Scientist: The target is a Cyanovirin-N domain-containing protein from Claviceps.

Target sequence: MHALNLLALLLPLAAANTHAQCDCMSWSEGQDWIHNAGLTQAVCNSSFYKNKAKFNPTTNRCEGLTNFWIDGKTWEDQCKSSGKGYVDAHGTHLKVGAAVGSCPDRP

Starting nanobody, numbered sequentially: QVQLQESGGGLVQAGGSLRLSCAASGNIGRRYSVGWYRQAPGKEREFVAGILRDNLNYADSVKGRFTISRDNAKNTVYLQMNSLKPEDTAVYYCAAFNIYTRERYWGQGTQVTVSS

The effects we discuss come from structures and outcomes that are computed rather than measured, so real binding may differ.

What happens when the binder's Leu56 goes to Thr and Phe97 to Tyr?

Colleague: The predicted effect is strongly positive, and this becomes the parent sequence. In CDR3, Phe97 packs against the target's Met25 and His35; Tyr keeps the His35 packing and adds a hydrogen bond to it. In CDR2, Thr56 grazes target Trp27, where Leu has no stable contact. The binder's Arg30 also gains a salt bridge to target Glu76. Neither mutation can be credited alone.

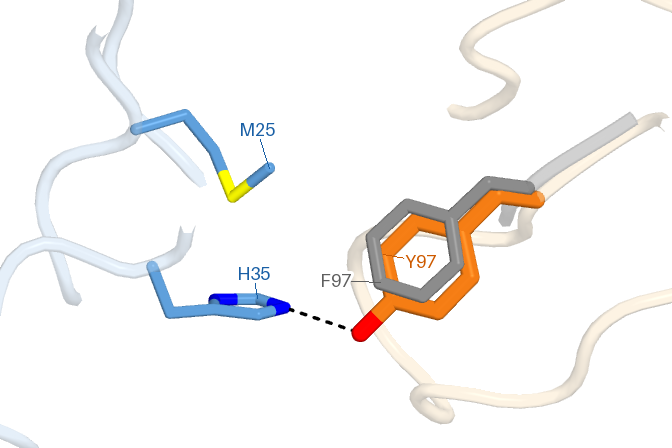
Phe97 to Tyr near target Met25 and His35, with the old side chain gray, the new one orange and target residues blue. Here and below, any dashes link polar atoms that lie close in one sampled model; the discussion ignores those that don't recur across predictions.

Scientist: What about Arg30 to Glu, Ser33 to Gly and Asn55 to Thr?

Colleague: That step is predicted to be deleterious. Reversing the charge at 30, in CDR1, removes the salt bridge to target Glu76, a plausible cost. Gly33 loses a faint contact with target Trp33, while position 55 moves from that ring to the target's Trp27 and Ala98.

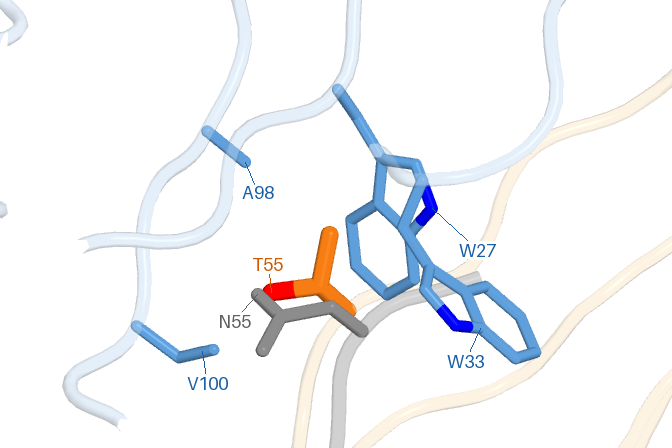
Asn55 to Thr, with target Trp27, Trp33, Ala98 and Val100.

Scientist: And Leu52 to Lys, Tyr58 to Leu and Arg102 to Trp?

Colleague: The predicted effect is strongly negative, with no reliable pose to inspect. In the parent sequence, Leu52 rests against the target's Trp33 and Val100, Tyr58 skims its Gly30, and Arg102 pairs with its Asp23. Putting a charge on a hydrophobic patch or removing that salt bridge could each contribute.

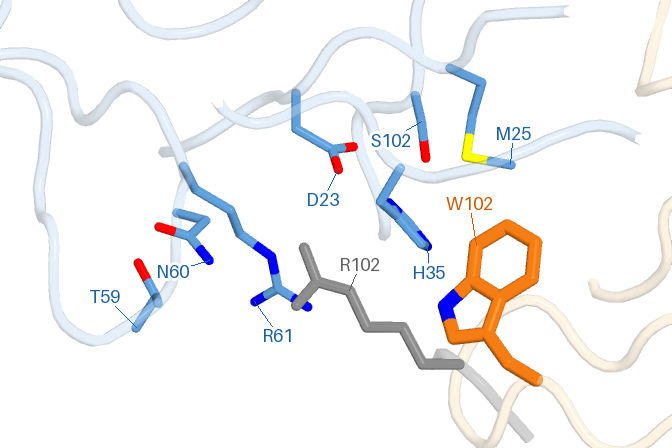
Arg102 to Trp, with target residues including Asp23, His35, Thr59 and Arg61.

Scientist: Suppose we change Thr56 to Trp, Asn57 to His and Arg102 to Asp.

Colleague: These are predicted to be strongly deleterious, and the binder shifts. Trp56 finds no stable partner. His57 lies against the target's Trp27 and Trp33 but lacks Asn's hydrogen bonds to the target backbone at Ser28 and Gln31. Asp102 hydrogen-bonds to target His35, yet cannot pair with the acidic Asp23 there as Arg does.

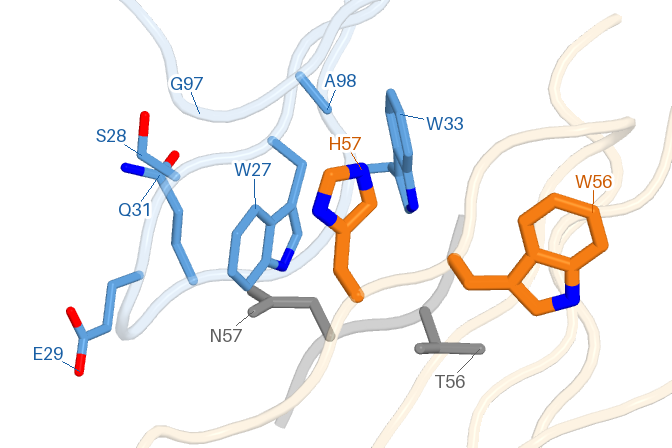
Asn57 to His and Thr56 to Trp, with target residues including Trp27, Ser28, Gln31 and Trp33.

Scientist: How do Arg30 to Ser, Thr56 to Leu and Ile99 to Val fare?

Colleague: Together they have a large negative predicted effect. Ser30 gives up the salt bridge to target Glu76, and Leu56 loses the light touch on target Trp27. In CDR3, the shorter Val99 keeps its packing on target Met25 and its backbone hydrogen bond to target Ser102, but no longer packs against that serine.

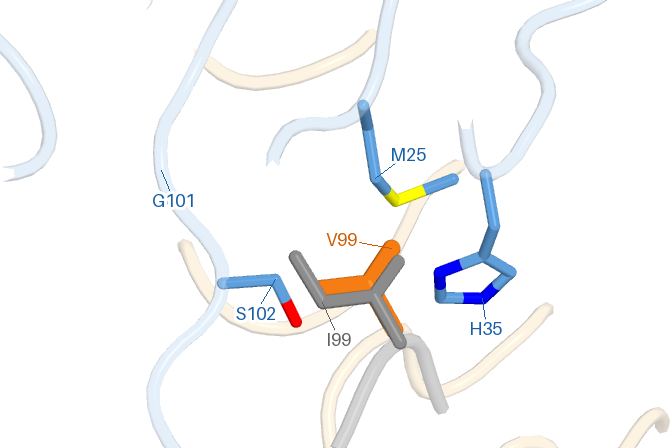
Ile99 to Val, with target Met25, His35, Gly101 and Ser102.

Scientist: What do Asn57 to Ser and Ala59 to Gly do?

Colleague: They are predicted to be deleterious. Ser57 still meets the target's Trp27 but loses the hydrogen bonds to its Ser28 and Gln31 backbone, perhaps for lack of reach. Gly59 skims target Gly30 just as Ala does, though it may loosen the binder's backbone.

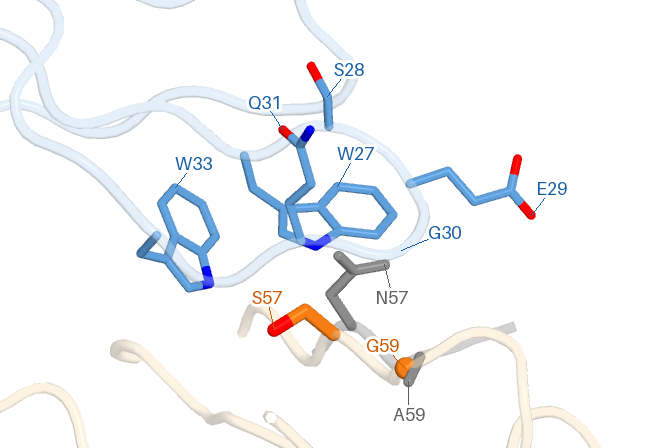
Asn57 to Ser and Ala59 to Gly, with target residues including Trp27, Ser28, Gly30 and Gln31.

Scientist: Take Arg31 to Lys, Tyr97 to Thr and Tyr100 to Ser.

Colleague: The predicted effect is strongly negative. The pose moves, and none of the new residues holds a stable contact. Lys31 stays positive but misses Arg's salt bridge to target Asp105. Thr97 leaves target His35, and Ser100 loses the ring's packing along the target's Ser102, Cys103 and Pro104.

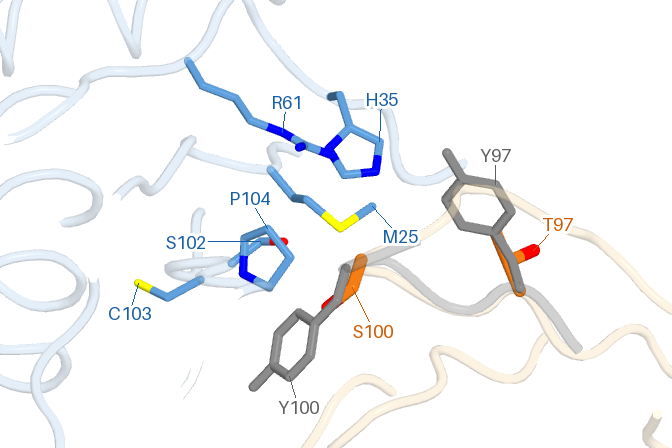
Tyr100 to Ser and Tyr97 to Thr, with target residues including His35, Ser102, Cys103 and Pro104.

Scientist: What about Asn55 to Val, Thr56 to Ile and Asn57 to Tyr?

Colleague: This step is predicted to be beneficial and gives the new parent sequence, in a shifted pose. Tyr57 trades Asn's hydrogen bonds to the target backbone for packing across the target's Trp27, Trp33 and Ala98, plus a hydrogen bond to Trp33. Val55 leaves that tryptophan for the target's Lys80 and Val100, while Ile56 has no lasting contact. Better coverage of this largely nonpolar surface may explain the gain.

The binder's Asp54 now pairs with target Lys80, despite lying near target Glu76, and framework Phe47 reaches target Trp27. In exchange, the binder's Arg31 and Tyr37 let go of the target's Asp105 and Asp32, respectively.

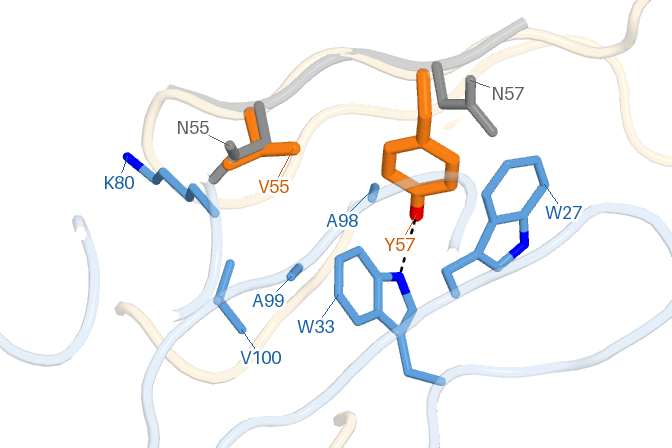
Asn57 to Tyr and Asn55 to Val, with the old binder laid onto the new pose, near target Trp27, Trp33, Lys80, Ala98 and Val100.

Scientist: And Val55 to Asn with Tyr100 to Asp?

Colleague: The predicted effect is negative. Asn55 returns to target Trp33, leaving the target's Lys80 and Val100. Asp100 makes hydrogen bonds to the target's Arg61, Ser102 and Cys103 but lacks Tyr's packing on its Met25. The pose shifts and binder Asp54 loses its salt bridge, so the added polar contacts apparently fail to compensate.

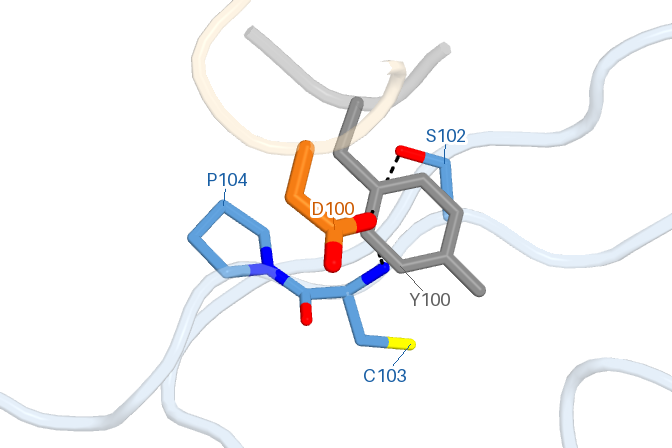
Tyr100 to Asp, with the old binder laid onto the new pose, near target Ser102, Cys103 and Pro104.

Scientist: How about Ser33 to Thr and Ala59 to Leu?

Colleague: The pair is predicted to be strongly deleterious. The original residues only brush the target, at Trp33 and Glu29 respectively, and the larger ones make no stable contact. The binder shifts, losing its Phe47 packing and Asp54 salt bridge. The local contacts don't explain so large an effect.

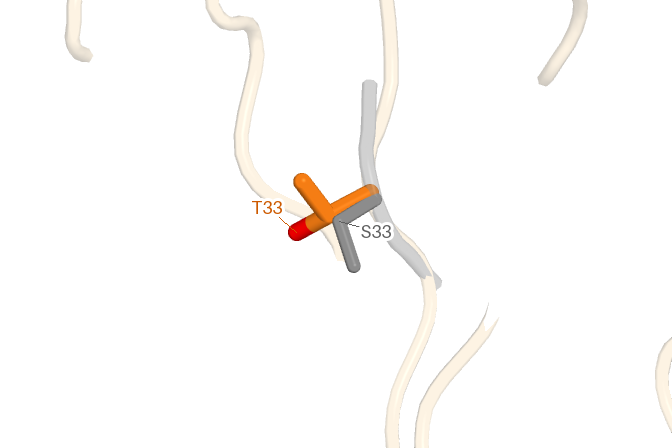
Ser33 to Thr, with the old binder laid onto the new pose and no target residue close enough to draw.

Scientist: What follows from Arg30 to Ser, Tyr57 to Asn and Arg104 to Thr?

Colleague: A large negative effect is predicted, again with a shifted pose. Ser30 and Thr104 forfeit salt bridges to the target's Glu76 and Asp32, respectively. Asn57 keeps target Trp27 and hydrogen-bonds to nearby backbone, but no longer covers the target's Trp33 and Ala98. Both charge pairing and packing seem to suffer.

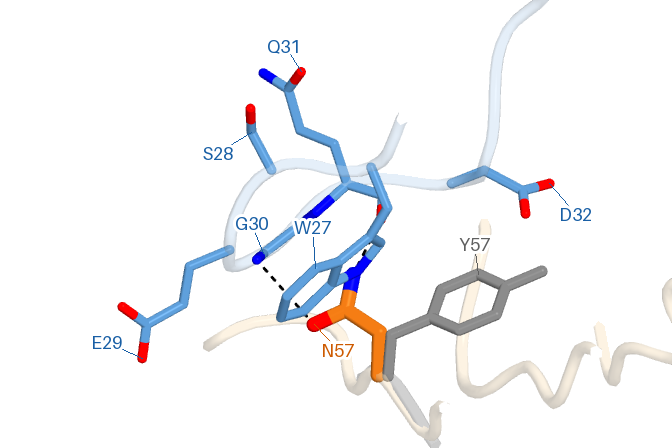
Tyr57 to Asn, with the old binder laid onto the new pose, near target residues including Trp27, Gly30 and Gln31.

Scientist: And Arg30 to Ser with Val55 to Asn and Tyr97 to Leu?

Colleague: That combination is predicted to be strongly deleterious. The salt bridge to target Glu76 goes again, and polar Asn55 only grazes the target's Lys80 and Val100, where Val packs. In the parent sequence, Tyr97 now lies against the target's Asp32 and Trp33; Leu keeps only the tryptophan.

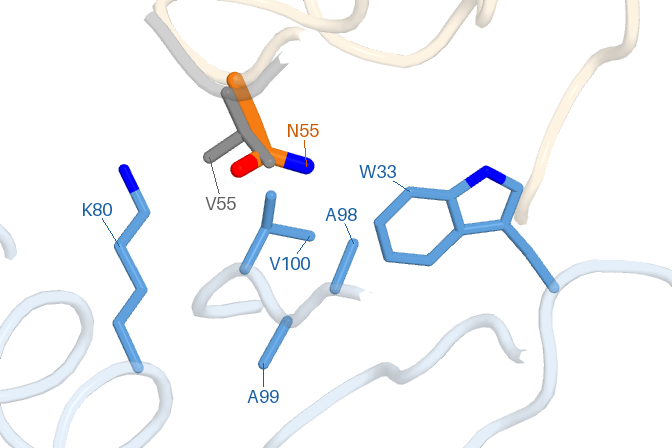
Val55 to Asn, with target Trp33, Lys80, Ala98, Ala99 and Val100.

Scientist: What about Asp54 to Glu and Ile99 to Leu?

Colleague: The predicted effect is strongly negative, conservative as both are. Glu54 loses the salt bridge to target Lys80 while staying near the like-charged target Glu76. Leu99 keeps target Met25 but loses target Trp33, and the binder's neighboring Tyr97 and Tyr100 also shed packing. Side-chain length and branching may matter here.

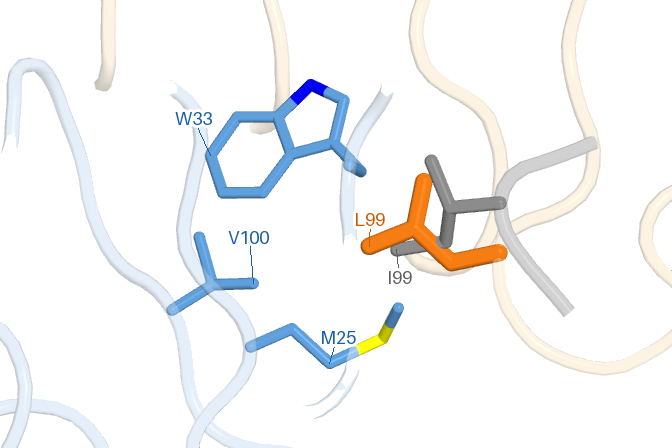
Ile99 to Leu, with target Met25, Trp33 and Val100.

Scientist: Suppose Tyr57 goes to Val and Tyr58 to Met.

Colleague: This is predicted to be strongly deleterious. Val57 reaches the target's Trp27 but not its Trp33 or Ala98, while Met58 brushes that Trp27 much as Tyr does. The binder's Arg30 also loses its salt bridge. A small hydrophobic side chain at 57 seems unable to replace the ring.

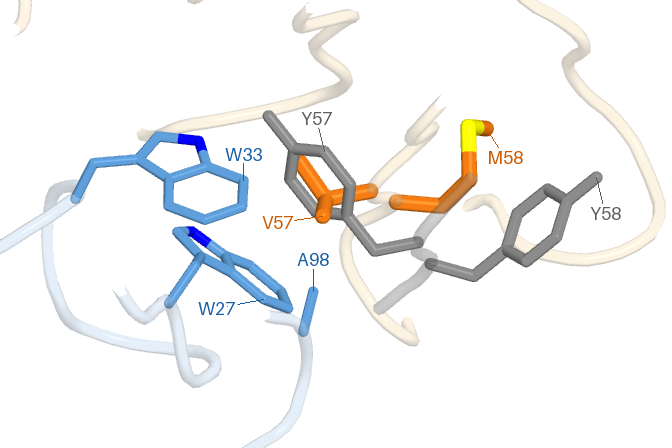
Tyr57 to Val and Tyr58 to Met, with target Trp27, Trp33 and Ala98.

Scientist: How do Val55 to Leu, Tyr100 to Trp and Arg104 to Gly turn out?

Colleague: Their predicted effect is strongly negative, and no dependable pose emerges. Gly cannot keep Arg104's salt bridge to target Asp32. The larger residues might fit poorly where Val55 meets target Val100 and Tyr100 meets target Met25 and Ser102, but that is conjecture.

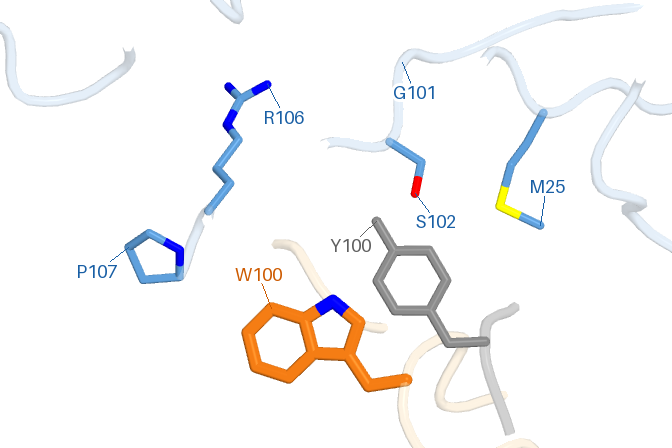
Tyr100 to Trp, with the variant laid onto the earlier pose, near target residues including Met25, Gly101 and Ser102.

Scientist: And Arg53 to Ala, Tyr97 to Phe and Ile99 to Gln?

Colleague: They are predicted to be strongly deleterious, also leaving the pose uncertain. In the parent sequence, CDR2's Arg53 pairs with the target's Glu76, packs on its Val100 and hydrogen-bonds to its Gly101 backbone, which Ala could hardly reproduce. Gln99 brings polarity where Ile meets the target's Met25 and Trp33. Phe97's share is unclear.

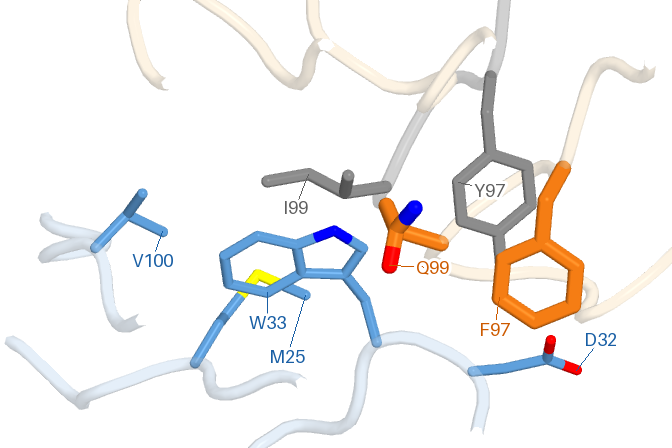
Ile99 to Gln and Tyr97 to Phe, with target Met25, Asp32, Trp33 and Val100.

Scientist: What about Ser33 to Arg, Val55 to Tyr and Tyr58 to Thr?

Colleague: The predicted effect is large and negative, even though Arg33 gains a salt bridge to target Asp32. Tyr55 settles on the target's Trp33 and Ala98 instead of its Lys80 and Val100, and Thr58 loses a faint contact with target Trp27. The pose shifts, so the added bulk may disturb the existing fit.

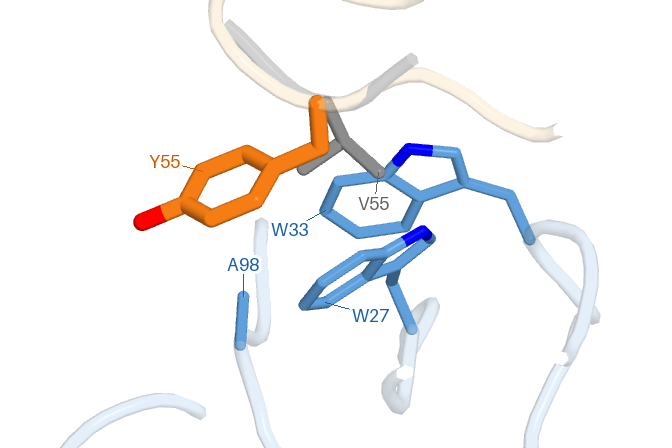
Val55 to Tyr, with the old binder laid onto the new pose, near target Trp27, Trp33 and Ala98.

Scientist: Take Tyr57 to Phe with Tyr97 to Ala.

Colleague: That step is predicted to be neutral, and the parent sequence stays. Phe57 loses the hydrogen bond but still spans the target's Trp27, Trp33 and Ala98, suggesting the ring matters more than the hydroxyl. Ala97 loses its packing on the target's Asp32 and Trp33. New contacts from the binder's Tyr100 and Arg102 may compensate.

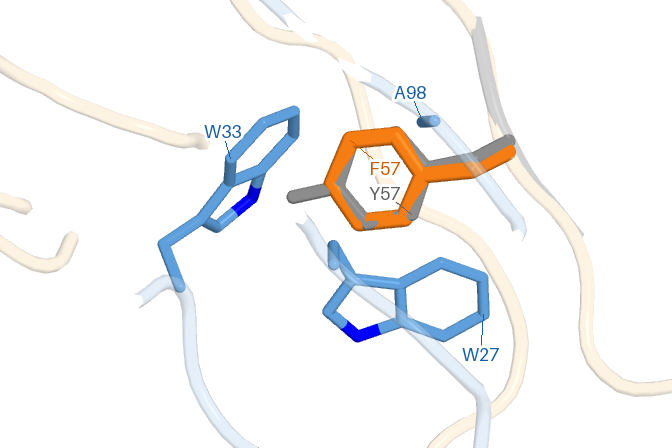
Tyr57 to Phe, with target Trp27, Trp33 and Ala98.

Scientist: And Tyr57 to Gln with Tyr97 to Arg?

Colleague: These are predicted to be strongly deleterious. Gln57 touches the target's Trp27 and Trp33 but misses its Ala98, and Arg97 swaps packing for a hydrogen bond to the target's Trp33 backbone. The pose shifts, and the binder's Arg30 and Asp54 lose their salt bridges. Flexible polar side chains may suit this aromatic surface poorly.

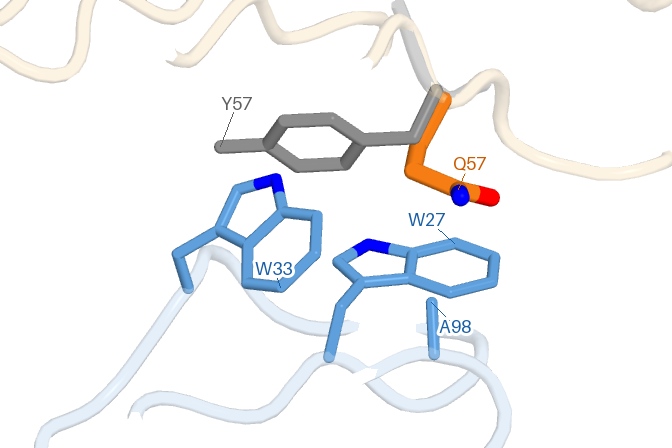
Tyr57 to Gln, with the old binder laid onto the new pose, near target Trp27, Trp33 and Ala98.

Scientist: Which design comes out best overall?

Colleague: The one carrying Asn55 to Val, Leu56 to Ile, Asn57 to Tyr and Phe97 to Tyr. It is predicted to be far better than the start, with a confidently modelled interface.

Its sequence is: QVQLQESGGGLVQAGGSLRLSCAASGNIGRRYSVGWYRQAPGKEREFVAGILRDVIYYADSVKGRFTISRDNAKNTVYLQMNSLKPEDTAVYYCAAYNIYTRERYWGQGTQVTVSS

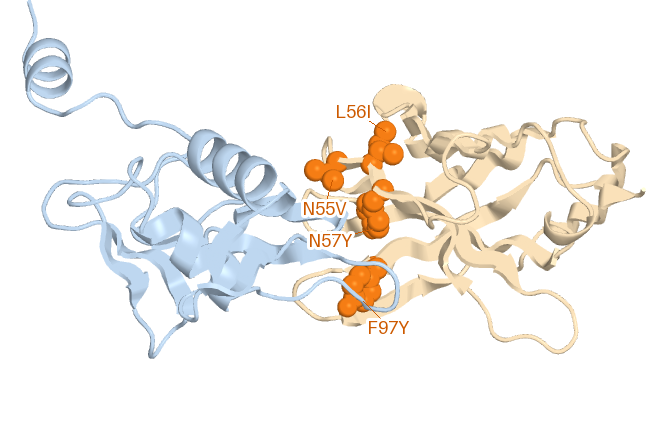
The whole final complex, with the target pale blue, the binder pale orange and side chains that differ from the start as orange spheres.

Scientist: So what does this target want from a binder?

Colleague: The predictions favor covering its Met25, Trp27, Trp33, Ala98 and Val100 with well-fitted nonpolar side chains. On the binder, that means an aromatic ring at 57, compact Val at 55, Leu52, Ile99 and Tyr100, supported by framework Phe47. Around that patch they favor complementary charges: binder Arg30 and Arg53 for target Glu76, binder Asp54 for target Lys80, and binder Arg104 for target Asp32. Binder position 56 makes no stable contact, and 97 tolerates Ala, at least alongside Phe57.

Since the mutations come in groups, these individual preferences are inferences. The predictions disfavor removing those charges, replacing the ring at 57 with a small or polar residue, adding bulk at 33, 55 or 59, and trading nonpolar packing for extra polar contacts.